User: This nanobody is designed against the Protein Smg homolog from Gammaproteobacteria.

Target: MYTVEEYRKIDTAGQGFLMFLEQINVLDATTREMVIDRVMDLDAASISLEDLKWVVLMVLFNVPGKETAYAQMEDLIFDEVDGPLH

Starting design: QVQLQESGGGLVQAGGSLRLSCAASGSISSIRSMTWYRQAPGKQREWVATMSSRGLRLYASSVEGRFTLSRDNAKNTVYLQMNSLKPEDTAVYYCNLLLDVGRYWGQGTQVTVSS

Structure prediction before any mutation:
Amino acid sequence: MYTVEEYRKIDTAGQGFLMFLEQINVLDATTREMVIDRVMDLDAASISLEDLKWVVLMVLFNVPGKETAYAQMEDLIFDEVDGPLH
Amino acid sequence: QVQLQESGGGLVQAGGSLRLSCAASGSISSIRSMTWYRQAPGKQREWVATMSSRGLRLYASSVEGRFTLSRDNAKNTVYLQMNSLKPEDTAVYYCNLLLDVGRYWGQGTQVTVSS
Repeated sequence: MYTVEEYRKIDTAGQGFLMFLEQINVLDATTREMVIDRVMDLDAASISLEDLKWVVLMVLFNVPGKETAYAQMEDLIFDEVDGPLH
Repeated sequence: QVQLQESGGGLVQAGGSLRLSCAASGSISSIRSMTWYRQAPGKQREWVATMSSRGLRLYASSVEGRFTLSRDNAKNTVYLQMNSLKPEDTAVYYCNLLLDVGRYWGQGTQVTVSS
């Protein structure tokens, strides 16, 4: 499903992360394609996993009806830095 | 530890501009991201914009083209330039700093846009 250009911009870790989000229903096929489209619009040669997470968050915020997925994504971002006690 | 102080809020007419500042003090390691949120009375907190450590700037669609993030590393301060303000932008604006070892919130600054 990824073009050559998409494979260049989203490395294996990023692709695995998007696949994981789809597996846990944070993304669906439509919002996944929106994320990929927004990544392809960036000027950078590639995207870090950290920046990819913020692109996912932005896409979910801007799509009506995705409030639960947005909250799950925001929690994933914050849980990375809130520490080990959870 | 880290403390955040928002400033720059106030009352402004529709179509006007404000610049919000979020000044960080204390033991600042590396900033992973800076995010502005806002909350209007009776509404849930709303994401507004994020600047990542690599300089990616992302905006809610309702503010894209009107709001601009910037950062002054020498002052440990991040800014939200808000142009073409609308009454629906009225809210308390909060900054959130994400560091390697925690996240920090400011106390908020009120923005009121009159028609």

How does it sit?

Expert: Its CDR2 and neighboring framework lie across the target's helical residues W54, V55, M58 and F61, while CDR3 covers target F78 and V81. Binder R32, R45 and R103 form salt bridges with target E50, E74 and D82, respectively, and binder S52 hydrogen-bonds to target D51. Numbering is sequential along each chain. Every complex here is modeled, so structures and binding outcomes are predictions, not measurements.

User: Call the best design so far the parent. Would the binder mutant T35->W + R103->V be preferred over it?

Expert: No, the parent is predicted to bind far better. Binder T35 only grazes target W54, and tryptophan may not fit there. Valine cannot keep R103's salt bridge to target D82. The mutant has no reliable placement, so both explanations are inferences.

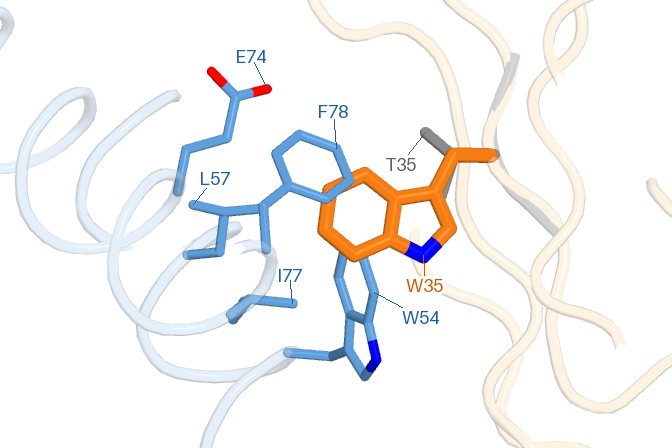
T35->W, laid onto the parent's pose, with the old side chain gray, the new one orange, and target W54, L57, E74, I77 and F78 blue. Only one of the repeated predictions is pictured each time, with dashes for its possible hydrogen bonds; some don't hold up in repeat predictions, and the text doesn't count them.

User: True or false: S52->D + N96->Q would boost affinity.

Expert: False; predicted affinity falls sharply, and no convincing complex emerges. Binder S52 hydrogen-bonds to target D51, which another aspartate would probably repel. Binder N96 just brushes target F78, and the effect of lengthening it cannot be separated.

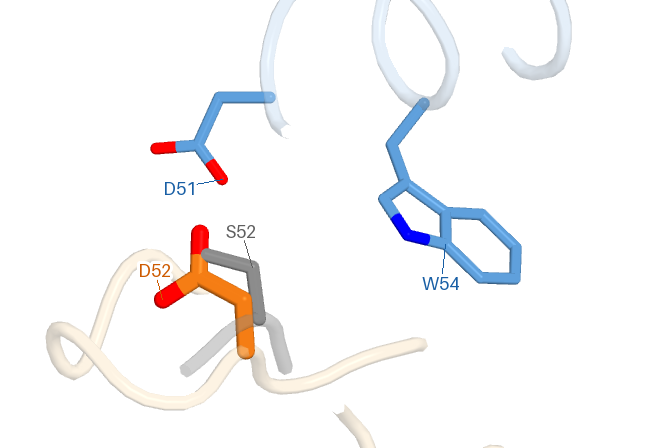
S52->D, laid onto the parent's pose, beside target D51 and W54.

User: I only have budget for mutants that improve binding. Does R32->L + S53->V + L98->I + G102->W qualify?

Expert: It doesn't; predicted binding drops steeply, leaving the pose uncertain. Binder R32 and S53 both make polar bonds to target E50 that leucine and valine cannot supply. The other replacements alter shape and add bulk near target V81, so any of them could contribute.

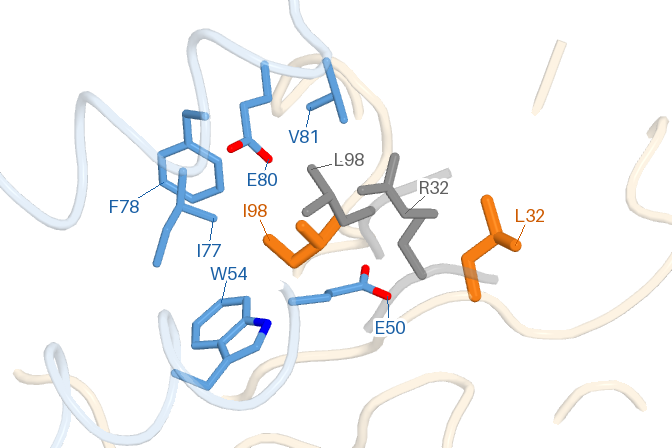
L98->I and R32->L, laid onto the parent's pose, with target E50, W54, F78 and V81.

User: Would L58->M + R103->W be preferred for engaging the target?

Expert: No, the parent's modeled binding is much stronger. Binder L58 nestles against target W54, V55 and M58, and flexible methionine may fit less snugly. Tryptophan removes the charge facing target D82 and adds bulk. Without a dependable mutant pose, the cause stays open.

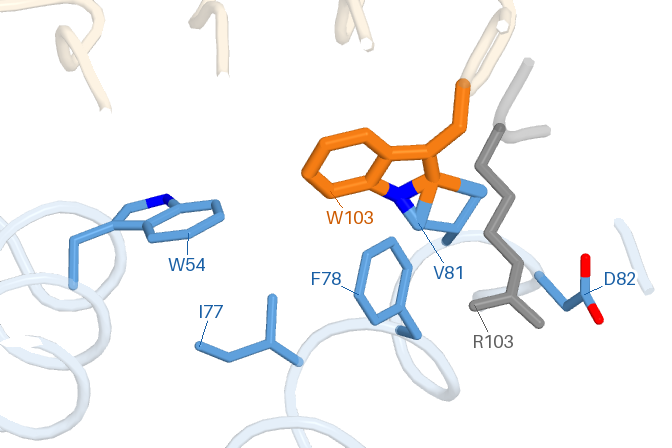
R103->W with target W54, I77, F78, V81 and D82.

User: True or false: T50->V + R54->S would raise affinity.

Expert: True, predicted affinity goes up, and this mutant becomes the parent. Valine keeps threonine's contact with target W54 while trading a hydroxyl for a methyl, plausibly suiting the ring. Binder R54 rests against target S48, whereas the serine hydrogen-bonds to target D51. Either replacement could supply the gain.

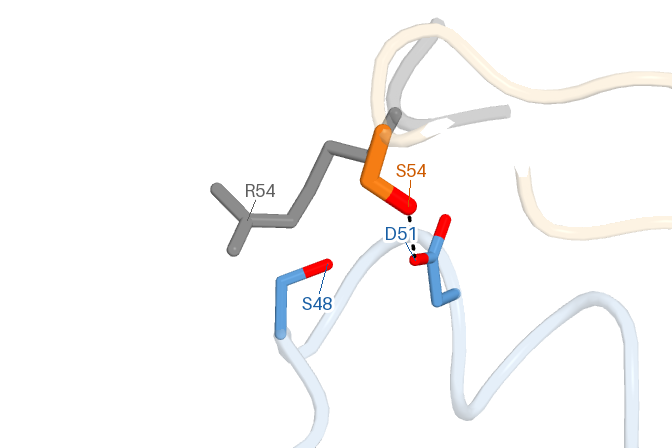
R54->S with target S48 and D51.

User: Does S33->Y + R103->P qualify for my budget?

Expert: It doesn't; computed binding is far weaker. Tyrosine retains S33's contact with target W54 and adds a hydrogen bond to target D51, but proline gives up target F78 and D82. The binder shifts, gaining some contacts while its S52 loses target D51 and its L58 loses target W54. The additions apparently fail to compensate.

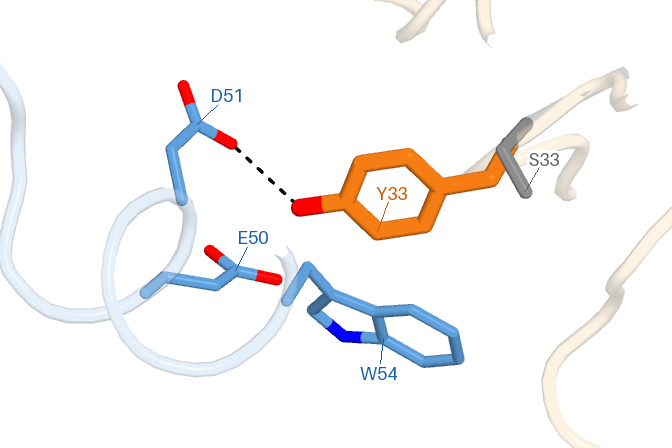
S33->Y with target E50, D51 and W54, the parent laid onto the new pose.

User: Would S33->P + N96->F be preferred over the parent?

Expert: No, the parent is expected to bind better. Proline still meets target W54, and phenylalanine engages target F78 more fully than asparagine. Although hydrogen bonds appear elsewhere, binder R32 loses the parent's salt bridges to target E50 and E80, which may outweigh them.

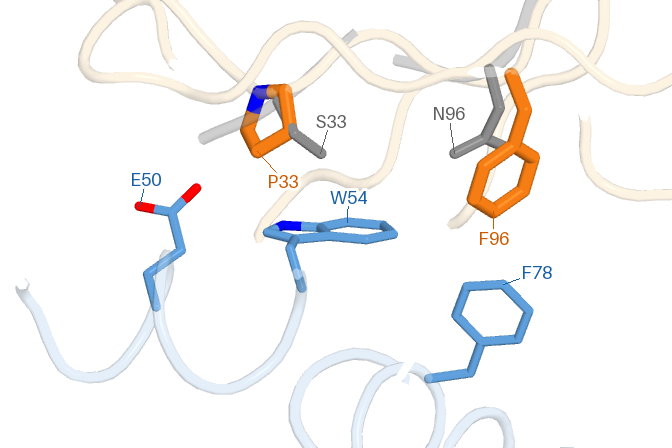
S33->P and N96->F with target E50, W54 and F78.

User: True or false: S52->G + L58->R would boost affinity.

Expert: False; predicted affinity plunges, with no trustworthy pose. Glycine lacks the hydroxyl that bonds to target D51, and arginine would bring a charge to the nonpolar patch of target W54, V55 and M58. Both are plausible costs.

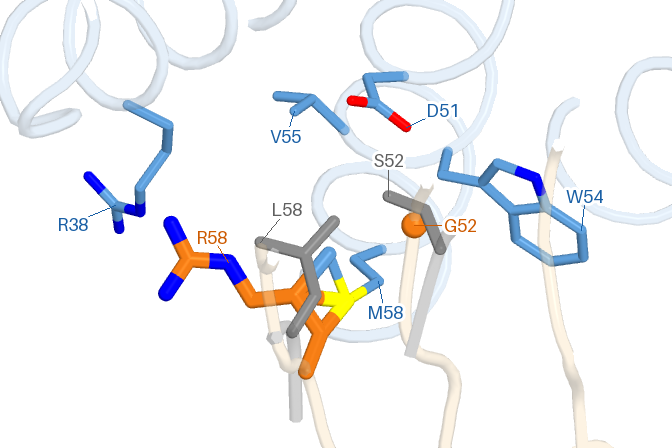
L58->R and S52->G with target R38, D51, W54, V55 and M58.

User: Is S54->K + Y59->F worth my budget?

Expert: It isn't; predicted binding goes down. Lysine loses serine's hydrogen bond to target D51 and scarcely contacts it, despite their opposite charges. Either ring at binder position 59 only skims target M58 and N62, making the lost bond the likelier cause.

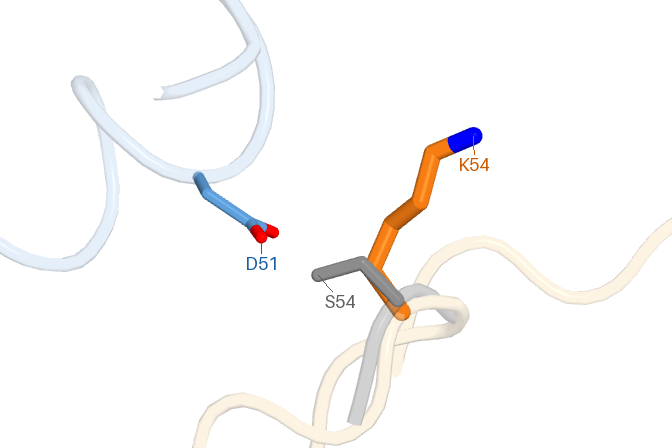
S54->K beside target D51.

User: Would L56->P + G102->N engage the target better?

Expert: No, the predictions strongly favor the parent and cannot place the mutant reliably. Binder L56 lies against target L42 and D51, and proline could shrink that contact and distort CDR2. Binder G102 hardly meets target V81, but its flexibility may matter to CDR3.

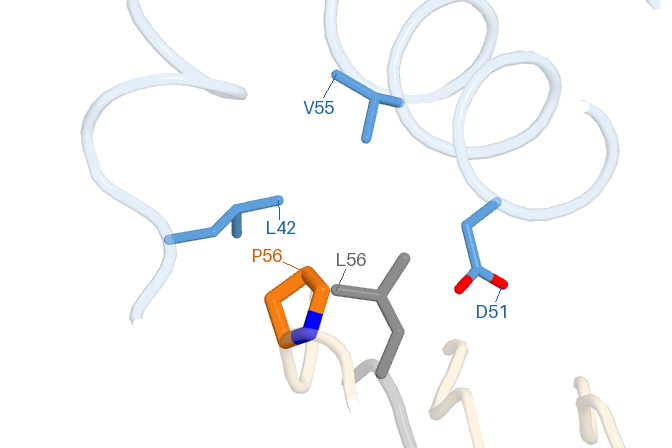
L56->P with target L42, D51 and V55.

User: True or false: R32->H + V50->L would improve affinity.

Expert: False; computed affinity declines. Histidine, shorter and mostly neutral, loses arginine's salt bridges to target E50 and E80. Leucine maintains contact with target W54, which binder L98 now also reaches. The lost charge pairing is a reasonable suspect, though leucine's size could contribute.

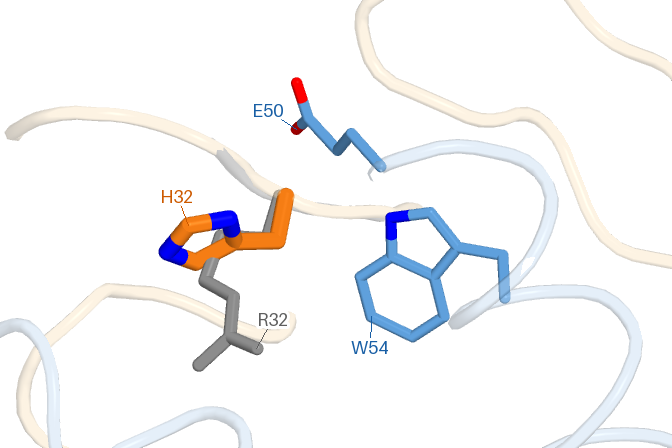
R32->H with target E50 and W54, the parent laid onto the new pose.

User: Does L98->V + G102->R qualify as an improvement?

Expert: It doesn't; modeled binding weakens. Binder position 98 moves from target V81 to F78, and the new arginine finds no lasting partner. In the shifted pose, binder R103 gains a salt bridge to target E74, while binder R32 loses one to target E80. Reshaping CDR3 may disturb the wider fit.

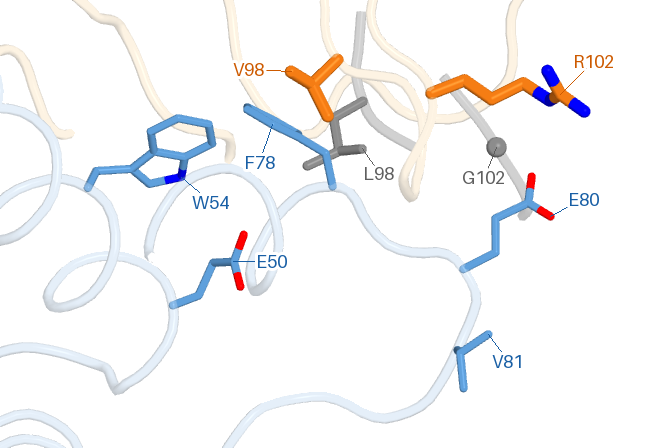
L98->V and G102->R with target E50, W54, F78, E80 and V81.

User: Would L58->V + L98->M be preferred?

Expert: No; predicted binding is about equal, so the parent stays. Valine keeps target V55 and M58 but loses target W54, which methionine picks up on leaving target V81. The pose shifts, framework contacts rearrange around target F61, and binder R32 loses its salt bridge to target E50. Gains and losses seem to cancel.

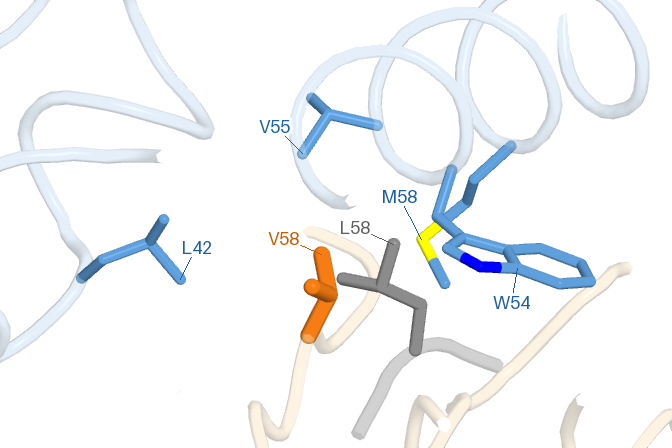
L58->V with target L42, W54, V55 and M58.

User: True or false: S52->T + R57->T + Y59->F + V101->S would boost affinity.

Expert: True, predicted affinity rises, and all four replacements carry forward. Binder T52 preserves the hydrogen bond to target D51 and, with its extra methyl, adds packing against target D51 and W54. Binder T35 also settles against that tryptophan. The other replaced positions make little or no target contact before or after, so T52 is the clearest candidate, though it is not isolated.

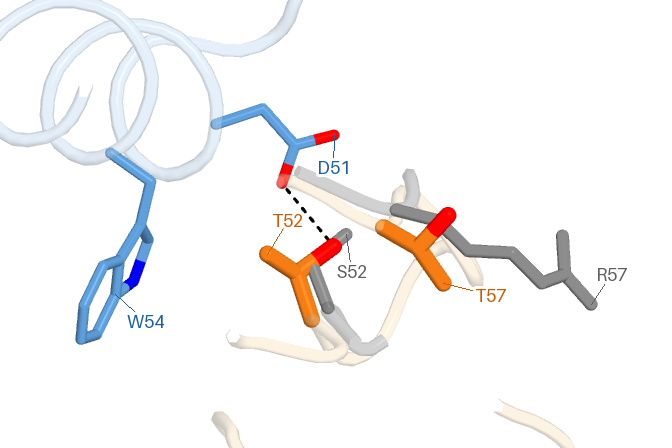
S52->T and R57->T with target D51 and W54.

User: Does V50->L + S53->R earn a place in my budget?

Expert: It doesn't; expected binding falls a long way. Leucine reaches target M58 as well as W54, while arginine loses serine's faint touch on target E50. Binder T35, Y37 and E46 lose their contacts with target W54, E74 and F61, respectively. Leucine accompanies a decline again, suggesting it is too large here.

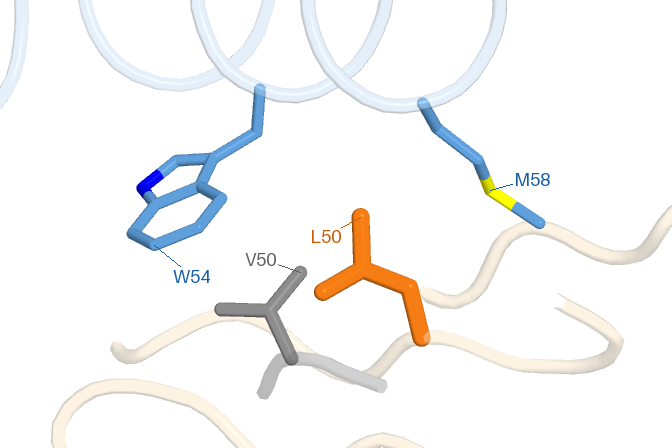
V50->L with target W54 and M58.

User: Would D100->M + R103->Y be preferred over the parent?

Expert: Yes, it is predicted to bind better and becomes the parent. By now binder R103 contacts target F78 without the salt bridge to target D82, and tyrosine keeps that contact with an aromatic ring. Methionine lightly touches target V81, replacing an unengaged aspartate whose charge may be unwelcome near this acidic target. Binder W47 and N96 also gain packing with target L57 and F78, respectively. The replacements' shares are unresolved.

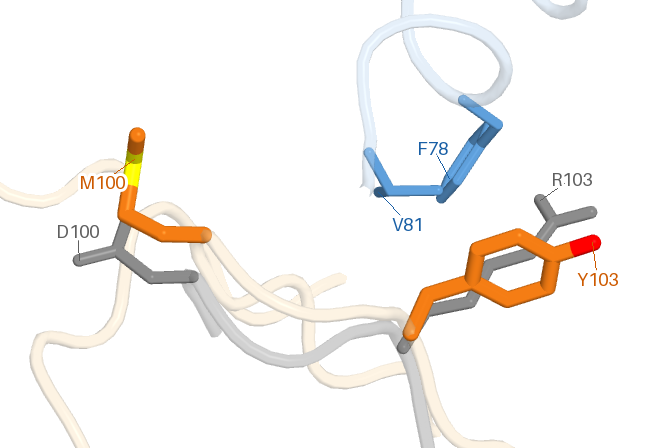
R103->Y and D100->M with target F78 and V81.

User: True or false: S33->D + S54->Y + L58->R + G102->A would raise affinity.

Expert: False; predicted affinity is far lower, and the pose is unresolved. Binder positions 33 and 58 would both bring charges against target W54, tyrosine replaces the small hydrogen-bond partner of target D51, and alanine may stiffen CDR3. Any of these could hurt.

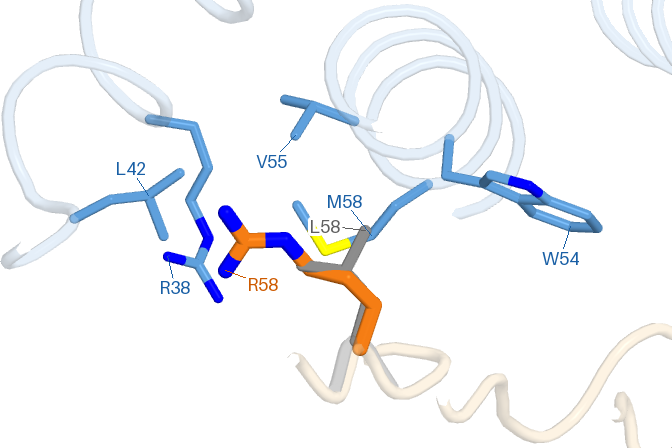
L58->R, laid onto the parent's pose, with target R38, L42, W54, V55 and M58.

User: Which design comes out best?

Expert: The one carrying T50->V + S52->T + R54->S + R57->T + Y59->F + D100->M + V101->S + R103->Y. It is predicted to bind far better than the start, with a confidently modeled interface.

Final design: QVQLQESGGGLVQAGGSLRLSCAASGSISSIRSMTWYRQAPGKQREWVAVMTSSGLTLFASSVEGRFTLSRDNAKNTVYLQMNSLKPEDTAVYYCNLLLMSGYYWGQGTQVTVSS

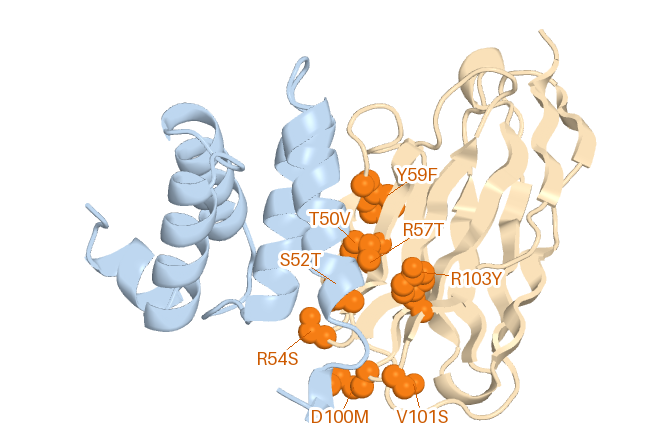
The final complex, with the target pale blue, the binder pale orange and side chains that differ from the start as orange spheres.

User: What does this target want from a binder?

Expert: The predictions favor compact side chains around target W54, supplied by binder S33, T35, V50 and T52, and small hydroxyl residues at binder positions 52 and 54 for target D51. Hydrophobic binder W47, L56 and L58 cover the surface spanning target L42, V55, M58 and F61, while binder N96, L98 and aromatic Y103 gather around target F78. Polar contacts complete the fit: binder R32 with target E50 and E80, binder Y37 with target E74, binder S61 with target N62, and binder E64 with target R38.

In the binder, the predictions disfavor leucine at 50, losing the hydroxyl at 52, long side chains at 54, proline at 56, arginine at 58, and the replacements tried at R32, S33, S53 and G102. Bulk alone seems insufficient at 103, since the tryptophan mutant fares poorly. Every mutant combines replacements, so these preferences remain inferences.